Choosing mutations for a minibinder against RidA

The target is the bacterial enamine deaminase RidA.

Target sequence: MNDSPSRRFLFPDGLAKVPGYTPVVEVRAGRTAYISGQVPTDEVGRLIGASDFEAQARQVFQNLERALRAADMDFSHVVKFGIYLTDMANLTAMRRVRDEFIGAAQPPASTLVQVAALGHPEWLFEVDAVAVAPLDAGA

Starting binder sequence: GEVVIIELADLPEDKEEDIELIVIKDKKGKLLAFFDFEEPGEVLGPISRKEALKIVEEYIVNNDNVIVKITIKKR

Modelled complex:
């Protein structure tokens, strides 16, 4: 128990090896943030990037970055993404934009789906997240 | 480079190996089939782009009203 890392990225034998996400992220300790789905709107709720998937995706990830910062976290603390597209044809563009924000960091666990609609018919993309940071020293 | 989305009829033969994604939908947007060459799963092993395109052609023959979108790398 006391020798194990508080967070482990697991690649079990018998599961597919796929770039872009980690099959299992185990968390044993830390402070946890549950981040509501971020949508492609600015701070007053206006859509950014109408009919422009990449612009919408960047706004979504920027909003997610702001949410992480409110918890004193960044993308390296994300352990799980929920990723929602209205059109799977945008998957490659989504991956490009995602990788601009998470970079070379160890990818989190992830669920990705195409949905019939999001909360507004013009939204093409939404992402929610769970993030975990270490507890303060001496905690 | 850049990535573009094209229809099957616009796919030149010399771009076949540049395919990253093939999506087959009905006219209502329902996902019917999907071939991912960028981050493929291991469940059935990777299918070649040539094999996937043969399957796409069968979808078109056997189904009216399908839409095929192909993502390729821009040169």
């Amino acid at each position: 128990m006391n020798d194990s890392p508080s967070r482990r990225f697991l690649f079990p034998d018998g599961l597919a090896k796929v770039p872009g996400y980690t099959p299992v992220v185990e968390v044993r300790a830390g402070r946890t943030a549950y981040i509501s789905g971020q949508v492609p709107t600015d701070e007053v709720g206006r859509l950014i990037g109408a009919s422009d998937f990449e612009a919408q995706a960047r706004q979504v990830f920027q909003n997610l970055e702001r949410a992480l910062r409110a918890a004193d976290m960044d993308f390296s603390h994300v352990v799980k993404f929920g990723i929602y597209l209205t059109d799977m044809a945008n998957l490659t563009a989504m991956r490009r934009v995602r990788d601009e924000f998470i970079g070379a960091a160890q990818p989190p666990a992830s669920t990705l789906v195409q949905v019939a609609a999001l909360g507004h018919p013009e939204w093409l993309f939404e992402v929610d997240a769970v993030a975990v940071a270490p507890l303060d020293a001496g905690a | 480079g850049e990535v573009v989305i094209i229809e099957l009829a616009d796919l030149p033969e010399d771009k076949e190996e540049d395919i990253e994604l093939i999506v087959i939908k009905d006219k209502k947007g329902k996902l019917l089939a999907f071939f991912d060459f960028e981050e493929p799963g291991e469940v059935l092993g990777p299918i070649s782009r040539k094999e996937a395109l043969k399957i796409v052609e069968e979808y078109i023959v056997n189904n009216d009203n399908v839409i095929v979108k192909i993502t390729i790398k821009k040169r």

Every structure and every binding effect described here was predicted by computation; none of these binders was made or tested in a laboratory.

The first variant combined L21E, L31S, E38P and E42Q, and it was predicted to impair binding, so the starting design remained the running best. L21 sat in the binder's second strand, the other three residues in loops. Neither design had a reliable predicted pose, so no contact can be credited or blamed. In general terms, L21E and L31S replaced greasy side chains with polar ones, and E38P and E42Q each removed a negative charge.

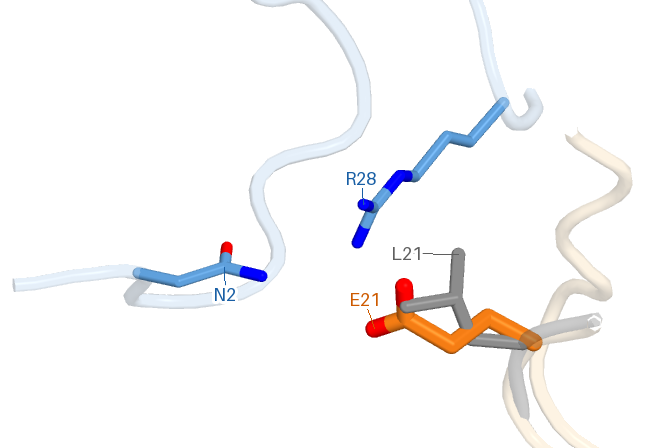
Close-up of L21E, with the old binder laid onto the new pose: old side chain gray, new one orange, and target residues N2 and R28 blue. The close-ups each come from a single predicted structure, whose polar contacts are dashed; some don't hold up in repeat predictions, and the text doesn't count them.

The next variant carried F34Y, E38Q, E39D and E42L. It underperformed the running best in silico and was set aside. F34 lay in the third strand, and the three glutamates lay in loops. E38Q removed a charge, E39D kept one on a shorter side chain, and E42L exchanged a charge for a greasy group. The interface was still not reliably placed before or after, so the contacts cannot explain the result.

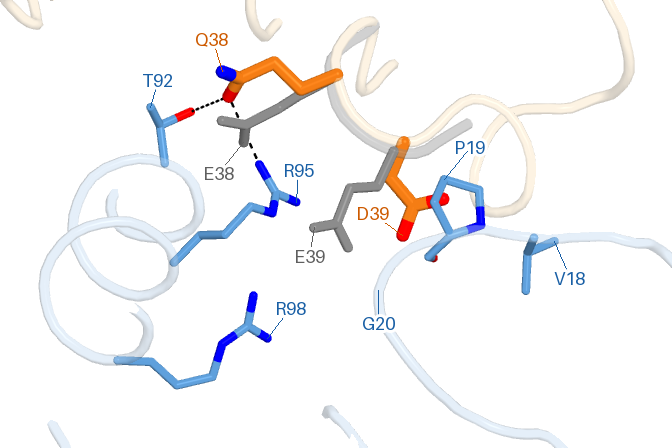
Close-up of E38Q and E39D, with target residues V18, P19, G20, T92, R95 and R98.

V3N, L31W, F34I and E42I were then tried together, and the combination was computed to be unfavorable. The running best did not change. V3N put a polar group into the first strand, L31W put a large aromatic into a loop, F34I made a third-strand side chain smaller, and E42I replaced a loop charge with a greasy side chain. Without a dependable pose on either side of the comparison, these changes cannot be ranked against one another.

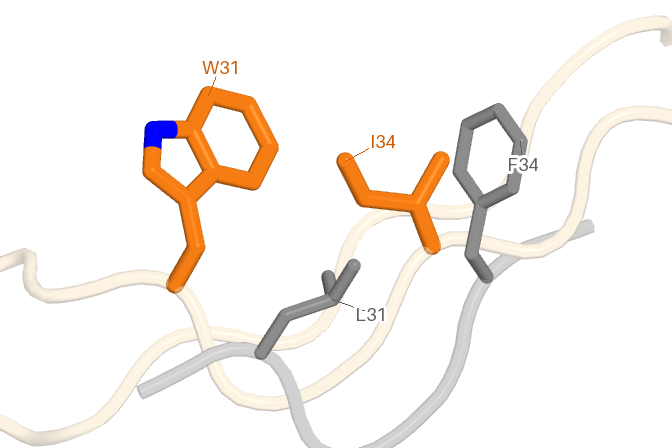
Close-up of L31W and F34I, with the old binder laid onto the new pose; no target residue is close enough to be drawn.

The following variant joined L21K + K25Y + E39Y + E42I, and it too was predicted to be deleterious, leaving the running best in place. Two mutations brought tyrosine, one to the second strand (K25Y) and one to a loop (E39Y). L21K placed a positive charge where leucine had been, and E42I removed a negative one. No trustworthy contacts were available, so the result says nothing certain about either tyrosine by itself.

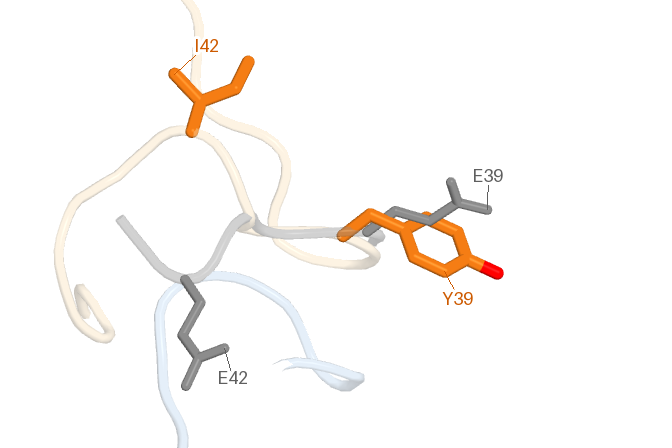
Close-up of E39Y and E42I, with the old binder laid onto the new pose; no target residue is close enough to be drawn.

E2S, K25Y, E39Y and E42Y came next, and together they outperformed the running best in silico by a large margin. This variant became the running best, now with a confident predicted pose. S2, in a loop, hydrogen-bonded to the target's E54 through both its backbone and its side chain. Y25 hydrogen-bonded to D87, Q114 and the backbone of M88, and also packed against Q114. Y39 lay against P19, G20 and R95 and hydrogen-bonded to R98, while Y42 rested on V18. Tyrosine probably suited these places because it offers both an aromatic ring and a polar hydroxyl. The four mutations arrived together, so their shares of the gain are unknown.

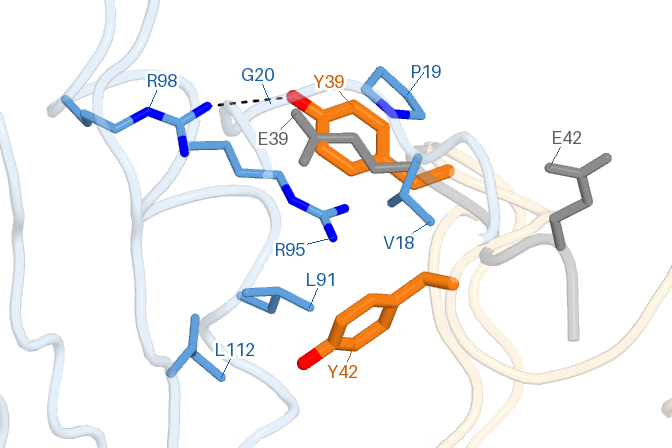
Close-up of E39Y and E42Y, with target residues V18, P19, G20, L91, R95, R98 and L112.

From that design, V3F + I5G + G29E + K73F was predicted to impair binding, and the running best was kept. F3 gained packing on T92, where V3 had made only light contacts with E54, T92, A93 and R96. I5, in the first strand, had packed on A89; G5 made no steady contact. E29 lost a light touch on Q114, and F73 removed a lysine that had sat near the like-charged R96. Elsewhere, the hydrogen bonds from S2 to E54 and from E20 to T92 disappeared. Glycine has no side chain to cover A89, which may be part of the cost, but the mutations were not separated.

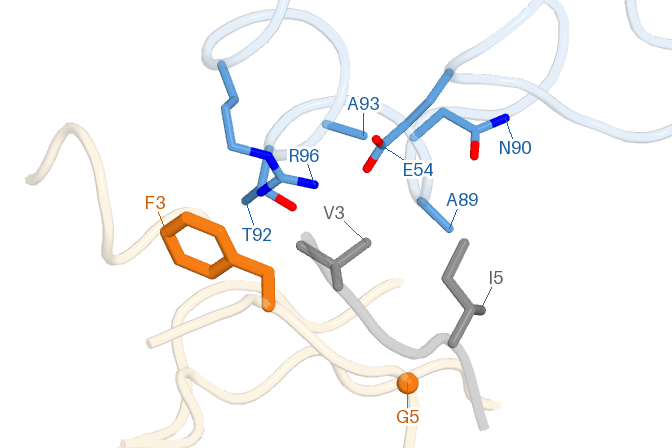
Close-up of V3F and I5G, with target residues E54, A89, N90, T92, A93 and R96.

Y39E was made alone, and it was computed to be strongly unfavorable, so Y39 stayed in the running best. On charge alone this might surprise: E39 formed salt bridges with the target's R95 and R98 and still packed on P19 and R95. It lost the contact with G20 and the tyrosine's hydrogen bond to R98. The S2 bonds to E54 and the E20 bond to T92 also vanished, although V3 and T71 gained packing on T92. The likely inference is that new salt bridges did not make up for losing the aromatic ring.

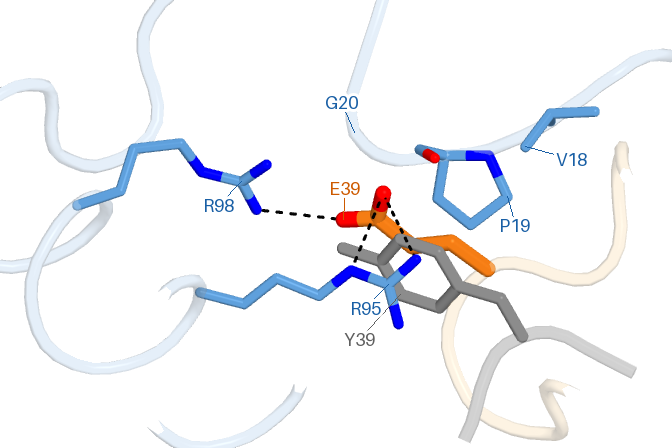
Close-up of Y39E, with target residues V18, P19, G20, R95 and R98.

S2N, another single mutation, underperformed in silico, and the running best kept its serine. Both of S2's hydrogen bonds to E54 were lost, and N2 merely grazed R96. V3 gained packing on R96, but E20 lost its hydrogen bond to T92 and K69 its packing on D87. Asparagine is polar too, so polarity alone was evidently not enough; its larger size may have fitted this loop less well.

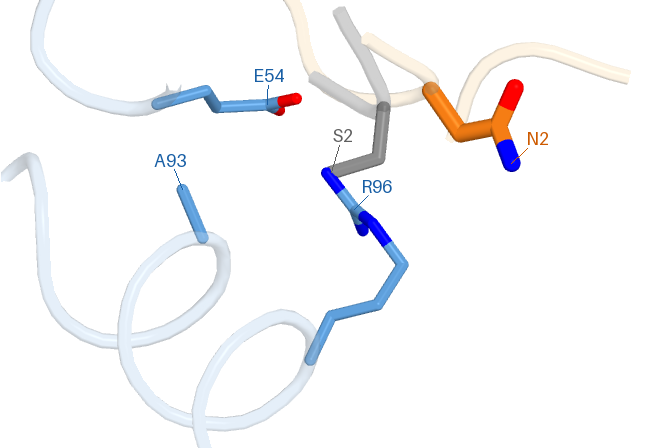
Close-up of S2N, with target residues E54, A93 and R96.

S2F tested a large aromatic at the same position and was predicted to be deleterious, leaving the running best unchanged. The hydrogen bonds to E54 went again, and F2 had only a glancing contact with R96. I5 also lost its packing on A89, and T71 its hydrogen bond to the backbone of A89. Phenylalanine is bulky and has no side-chain group to hydrogen-bond with E54, which plausibly accounts for some of the loss.

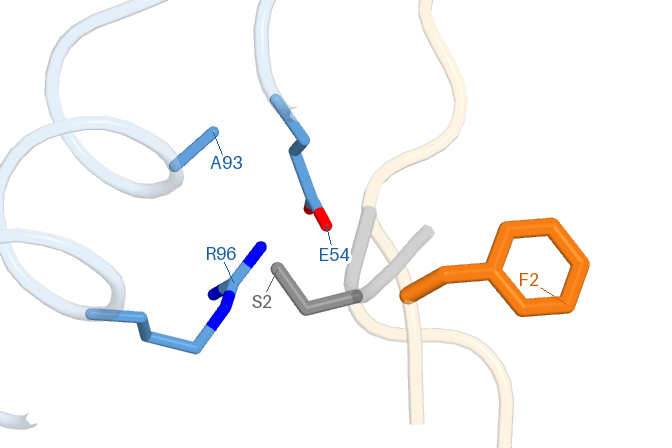
Close-up of S2F, with target residues E54, A93 and R96.

I60L, in the binder's first helix, was predicted to improve binding and was carried into the running best. Neither I60 nor L60 held a steady contact with the target, and the one recorded change elsewhere was a loss, K69's packing on D87. The interface therefore does not explain the gain. Leucine has the same size and greasiness as isoleucine but a different shape, so an effect within the binder itself is possible, though not shown.

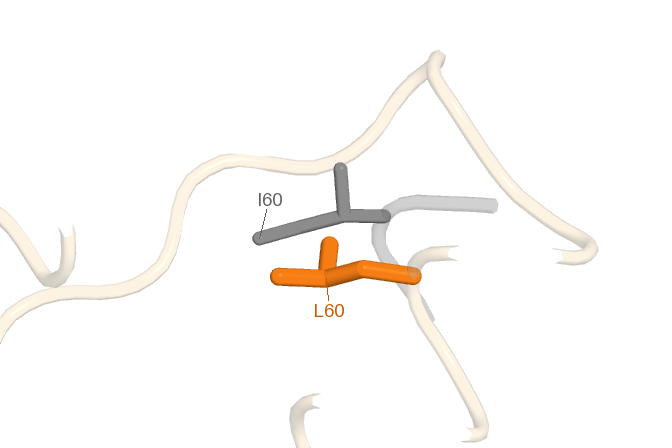
Close-up of I60L; no target residue is close enough to be drawn.

L21V, Y25Q, D36F and E38W were combined next, and the set was computed to be highly unfavorable. The running best stood, and the variant had no dependable pose. Before the change, L21 packed on A89, L91 and T92, and Y25 held its hydrogen bonds to D87, Q114 and the backbone of M88. D36, in the third strand, paired with R95, and E38 paired with R95 and R96 while packing on T92. Replacing two acids that faced arginines with uncharged aromatics probably hurt, but the group cannot be divided.

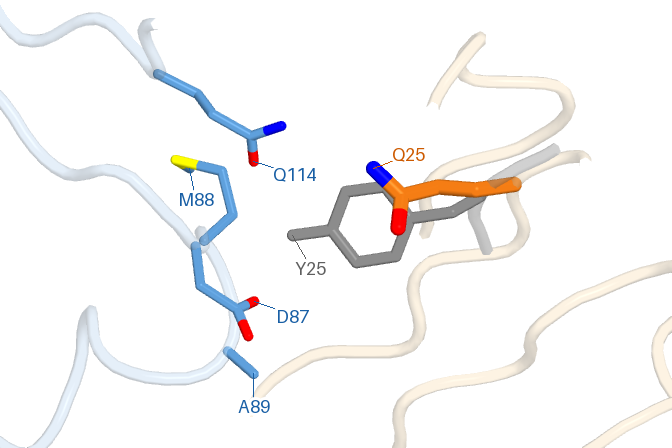
Close-up of Y25Q, with the variant laid onto the earlier design's pose and target residues D87, M88, A89 and Q114.

E7N changed a single first-strand residue, and it was predicted to impair binding severely, so E7 remained in the running best. Neither side chain made a steady contact with the target. Y25 and K69 gained packing on D87, while S2 lost its bonds to E54 and I5 its packing on A89. Those distant losses fit the decline, but nothing at position 7 itself explains them.

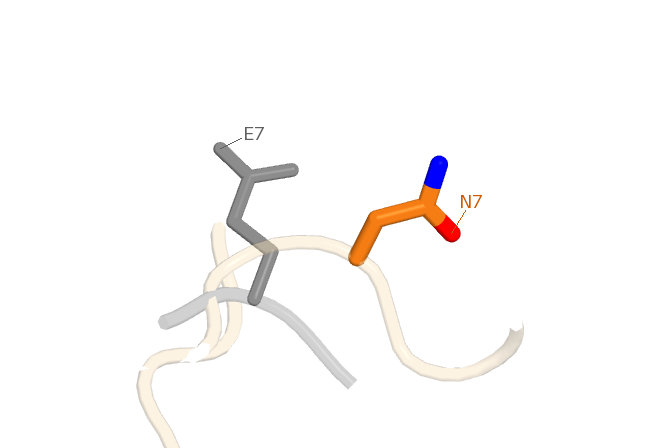
Close-up of E7N; no target residue is close enough to be drawn.

K15R, in a loop, was predicted to be neutral, and the running best was left as it was. Neither residue steadily contacted the target. The mutation kept the positive charge, which agrees with a small effect. The only other change was that K73 no longer sat close to the like-charged R96.

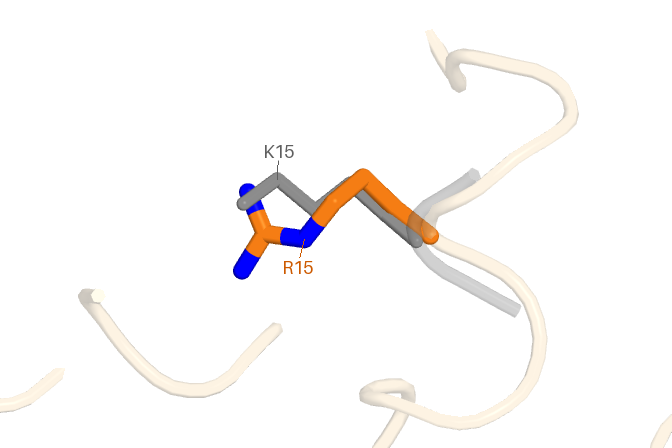
Close-up of K15R; no target residue is close enough to be drawn.

L21V + F34I + G41E outperformed its predecessor in silico and became the running best. V21 kept packing on T92 but gave up A89 and L91. I34 kept M88 but gave up L91. E41 brushed K17, V18 and P19, where G41 had made no steady contact, and Y25 added packing on D87. Two side chains touched less of the target, so contact alone does not account for the gain. A negative charge near K17 may have helped, but no mutation was isolated.

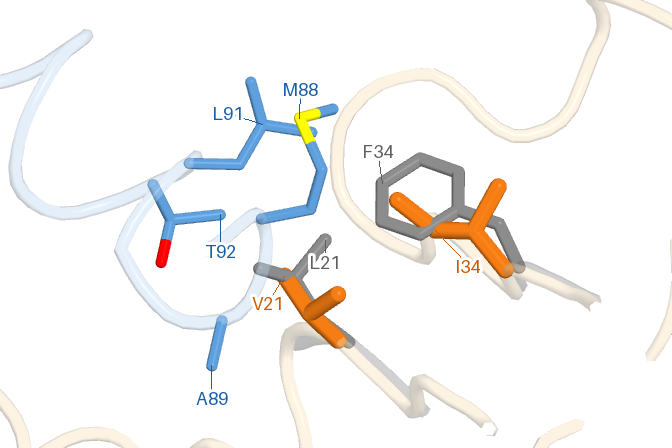
Close-up of L21V and F34I, with target residues M88, A89, L91 and T92.

Against this new reference, S2H, V23W, Y25N and L31A were made together, and the variant was predicted to be strongly deleterious. It was not carried forward, and its pose was no longer reliable. S2 had been bonding to E54 and R96, V23 packing on M88 and A89, and Y25 bonding to D87 and the backbone of M88 while packing on D87 and Q114. L31 had touched M88 and Q114 only lightly. Asparagine lacks tyrosine's ring, a plausible part of the loss among four simultaneous changes.

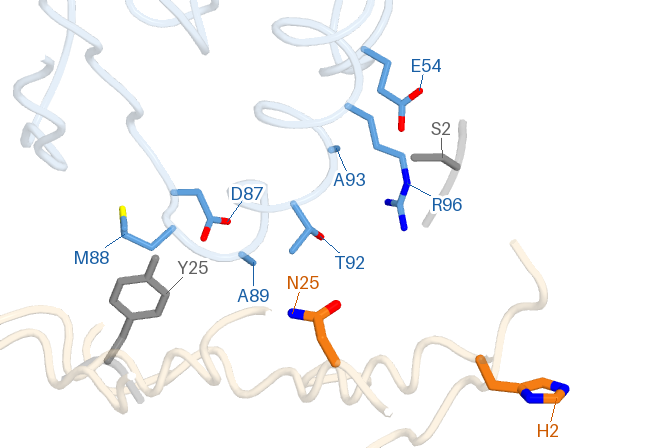
Close-up of S2H and Y25N, with the variant laid onto the earlier design's pose and target residues E54, D87, M88, A89, T92, A93 and R96.

S2E, V21K, Y42I and N62K formed the next variant, which underperformed the running best by a wide margin in silico and was dropped. Confidence in the pose was lost again. V21 had packed on T92 and Y42 on V18, while N62, in the first helix, had no steady contact. S2E would put a negative charge near the target's E54, where like charges should repel. That is a reasonable suspect, not an isolated cause.

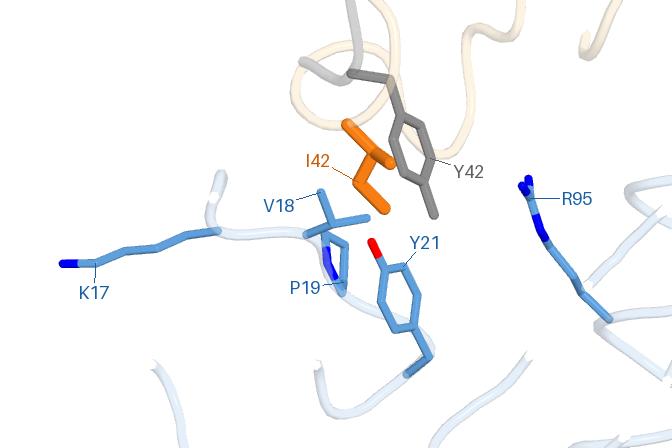
Close-up of Y42I, with the variant laid onto the earlier design's pose and target residues K17, V18, P19, Y21 and R95.

Y25E + L31Y + Y42L + K69R was also computed to be far less favorable, and the running best held. No credible pose remained. Y25 had bonded to D87, Y42 had packed on V18, and K69, in the fourth strand, had formed a salt bridge with D87 and packed on A89. K69R preserved the positive charge, but Y25E would place an acid near the acidic D87, a likely source of repulsion within this group.

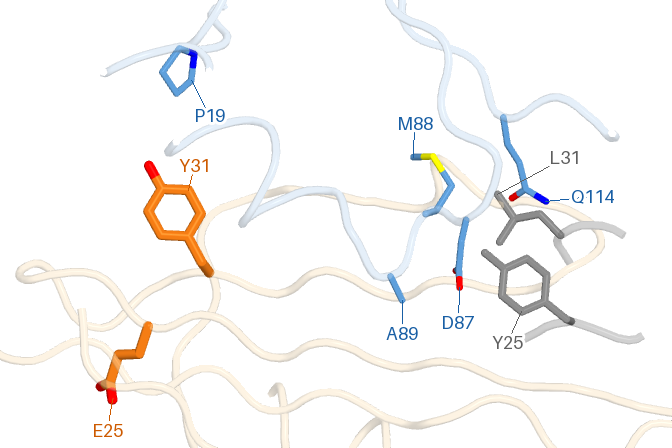
Close-up of Y25E and L31Y, with the variant laid onto the earlier design's pose and target residues P19, D87, M88, A89 and Q114.

I34A, Y39F and E41K were tested together and were predicted to impair binding greatly, so none was adopted. A34 lost the packing on M88. F39 still lay on P19 and R95 but lost G20 and the hydrogen bond to R98, as expected for a ring without a hydroxyl. K41 packed on V18, and G29 lost its backbone hydrogen bond to Q114. The separate costs are unknown.

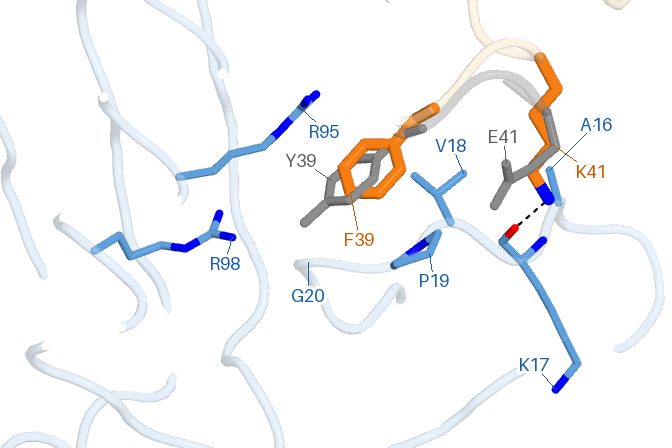
Close-up of Y39F and E41K, with target residues A16, K17, V18, P19, G20, R95 and R98.

E20M, a single second-strand mutation, was computed to be very unfavorable, and E20 was retained. E20 had packed on T92, hydrogen-bonded to it and formed a salt bridge with R96. M20 kept only the packing. E38 gained a hydrogen bond to T92 and Y39 packing on V18, but S2 lost its bonds to E54 and V21 its packing on T92. Methionine carries no charge to pair with R96, which probably matters here.

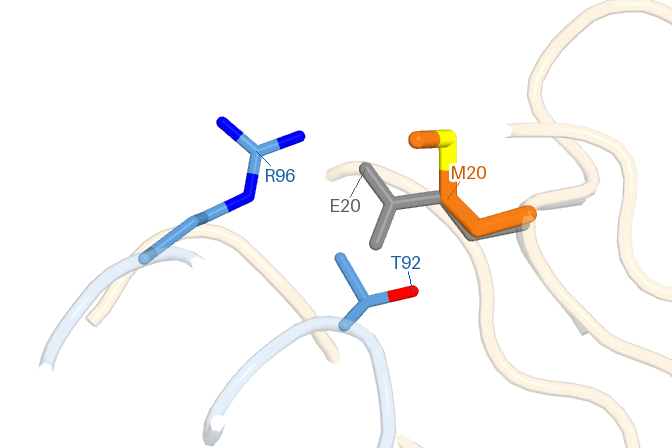
Close-up of E20M, with target residues T92 and R96.

The overall best was therefore the variant that introduced L21V, F34I and G41E, which also carried S2, Y25, Y39, Y42 and L60. It was predicted to bind far better than the starting design.

Final binder sequence: GSVVIIELADLPEDKEEDIEVIVIYDKKGKLLAIFDFEYPEYVLGPISRKEALKIVEEYLVNNDNVIVKITIKKR

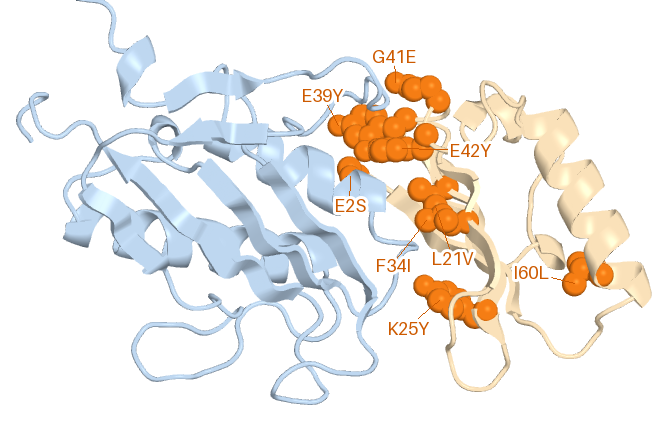
The whole final complex, with the target pale blue, the binder pale orange, and the side chains that differ from the start shown as orange spheres.

What this target wants, as far as the predictions favor anything, is a binder that mixes small, aromatic and charged side chains, each in its place. The clearest lessons come from single mutations. Position 2 favored a small serine beside E54; both N and F did worse. Position 39 favored tyrosine against P19, G20, R95 and R98, and glutamate's salt bridges were no substitute. Position 20 favored glutamate, which can engage both T92 and R96. E7 was also worth keeping, though its contacts do not say why.

Other lessons are less certain because the mutations came in groups. Tyrosine at 25 served D87, M88 and Q114, and tyrosine at 42 covered V18; the replacements tried after they were adopted all came in losing sets. Modest greasy side chains at 5, 21, 23 and 34 covered A89, T92 and M88. The acids D36 and E38 faced R95, and K69 paired with D87. The predictions advise against placing acids near E54 or D87, removing the acids that face the arginines, or changing many contact residues at once. I60L is a reminder that a predicted gain can come from a residue that never steadily touches the target.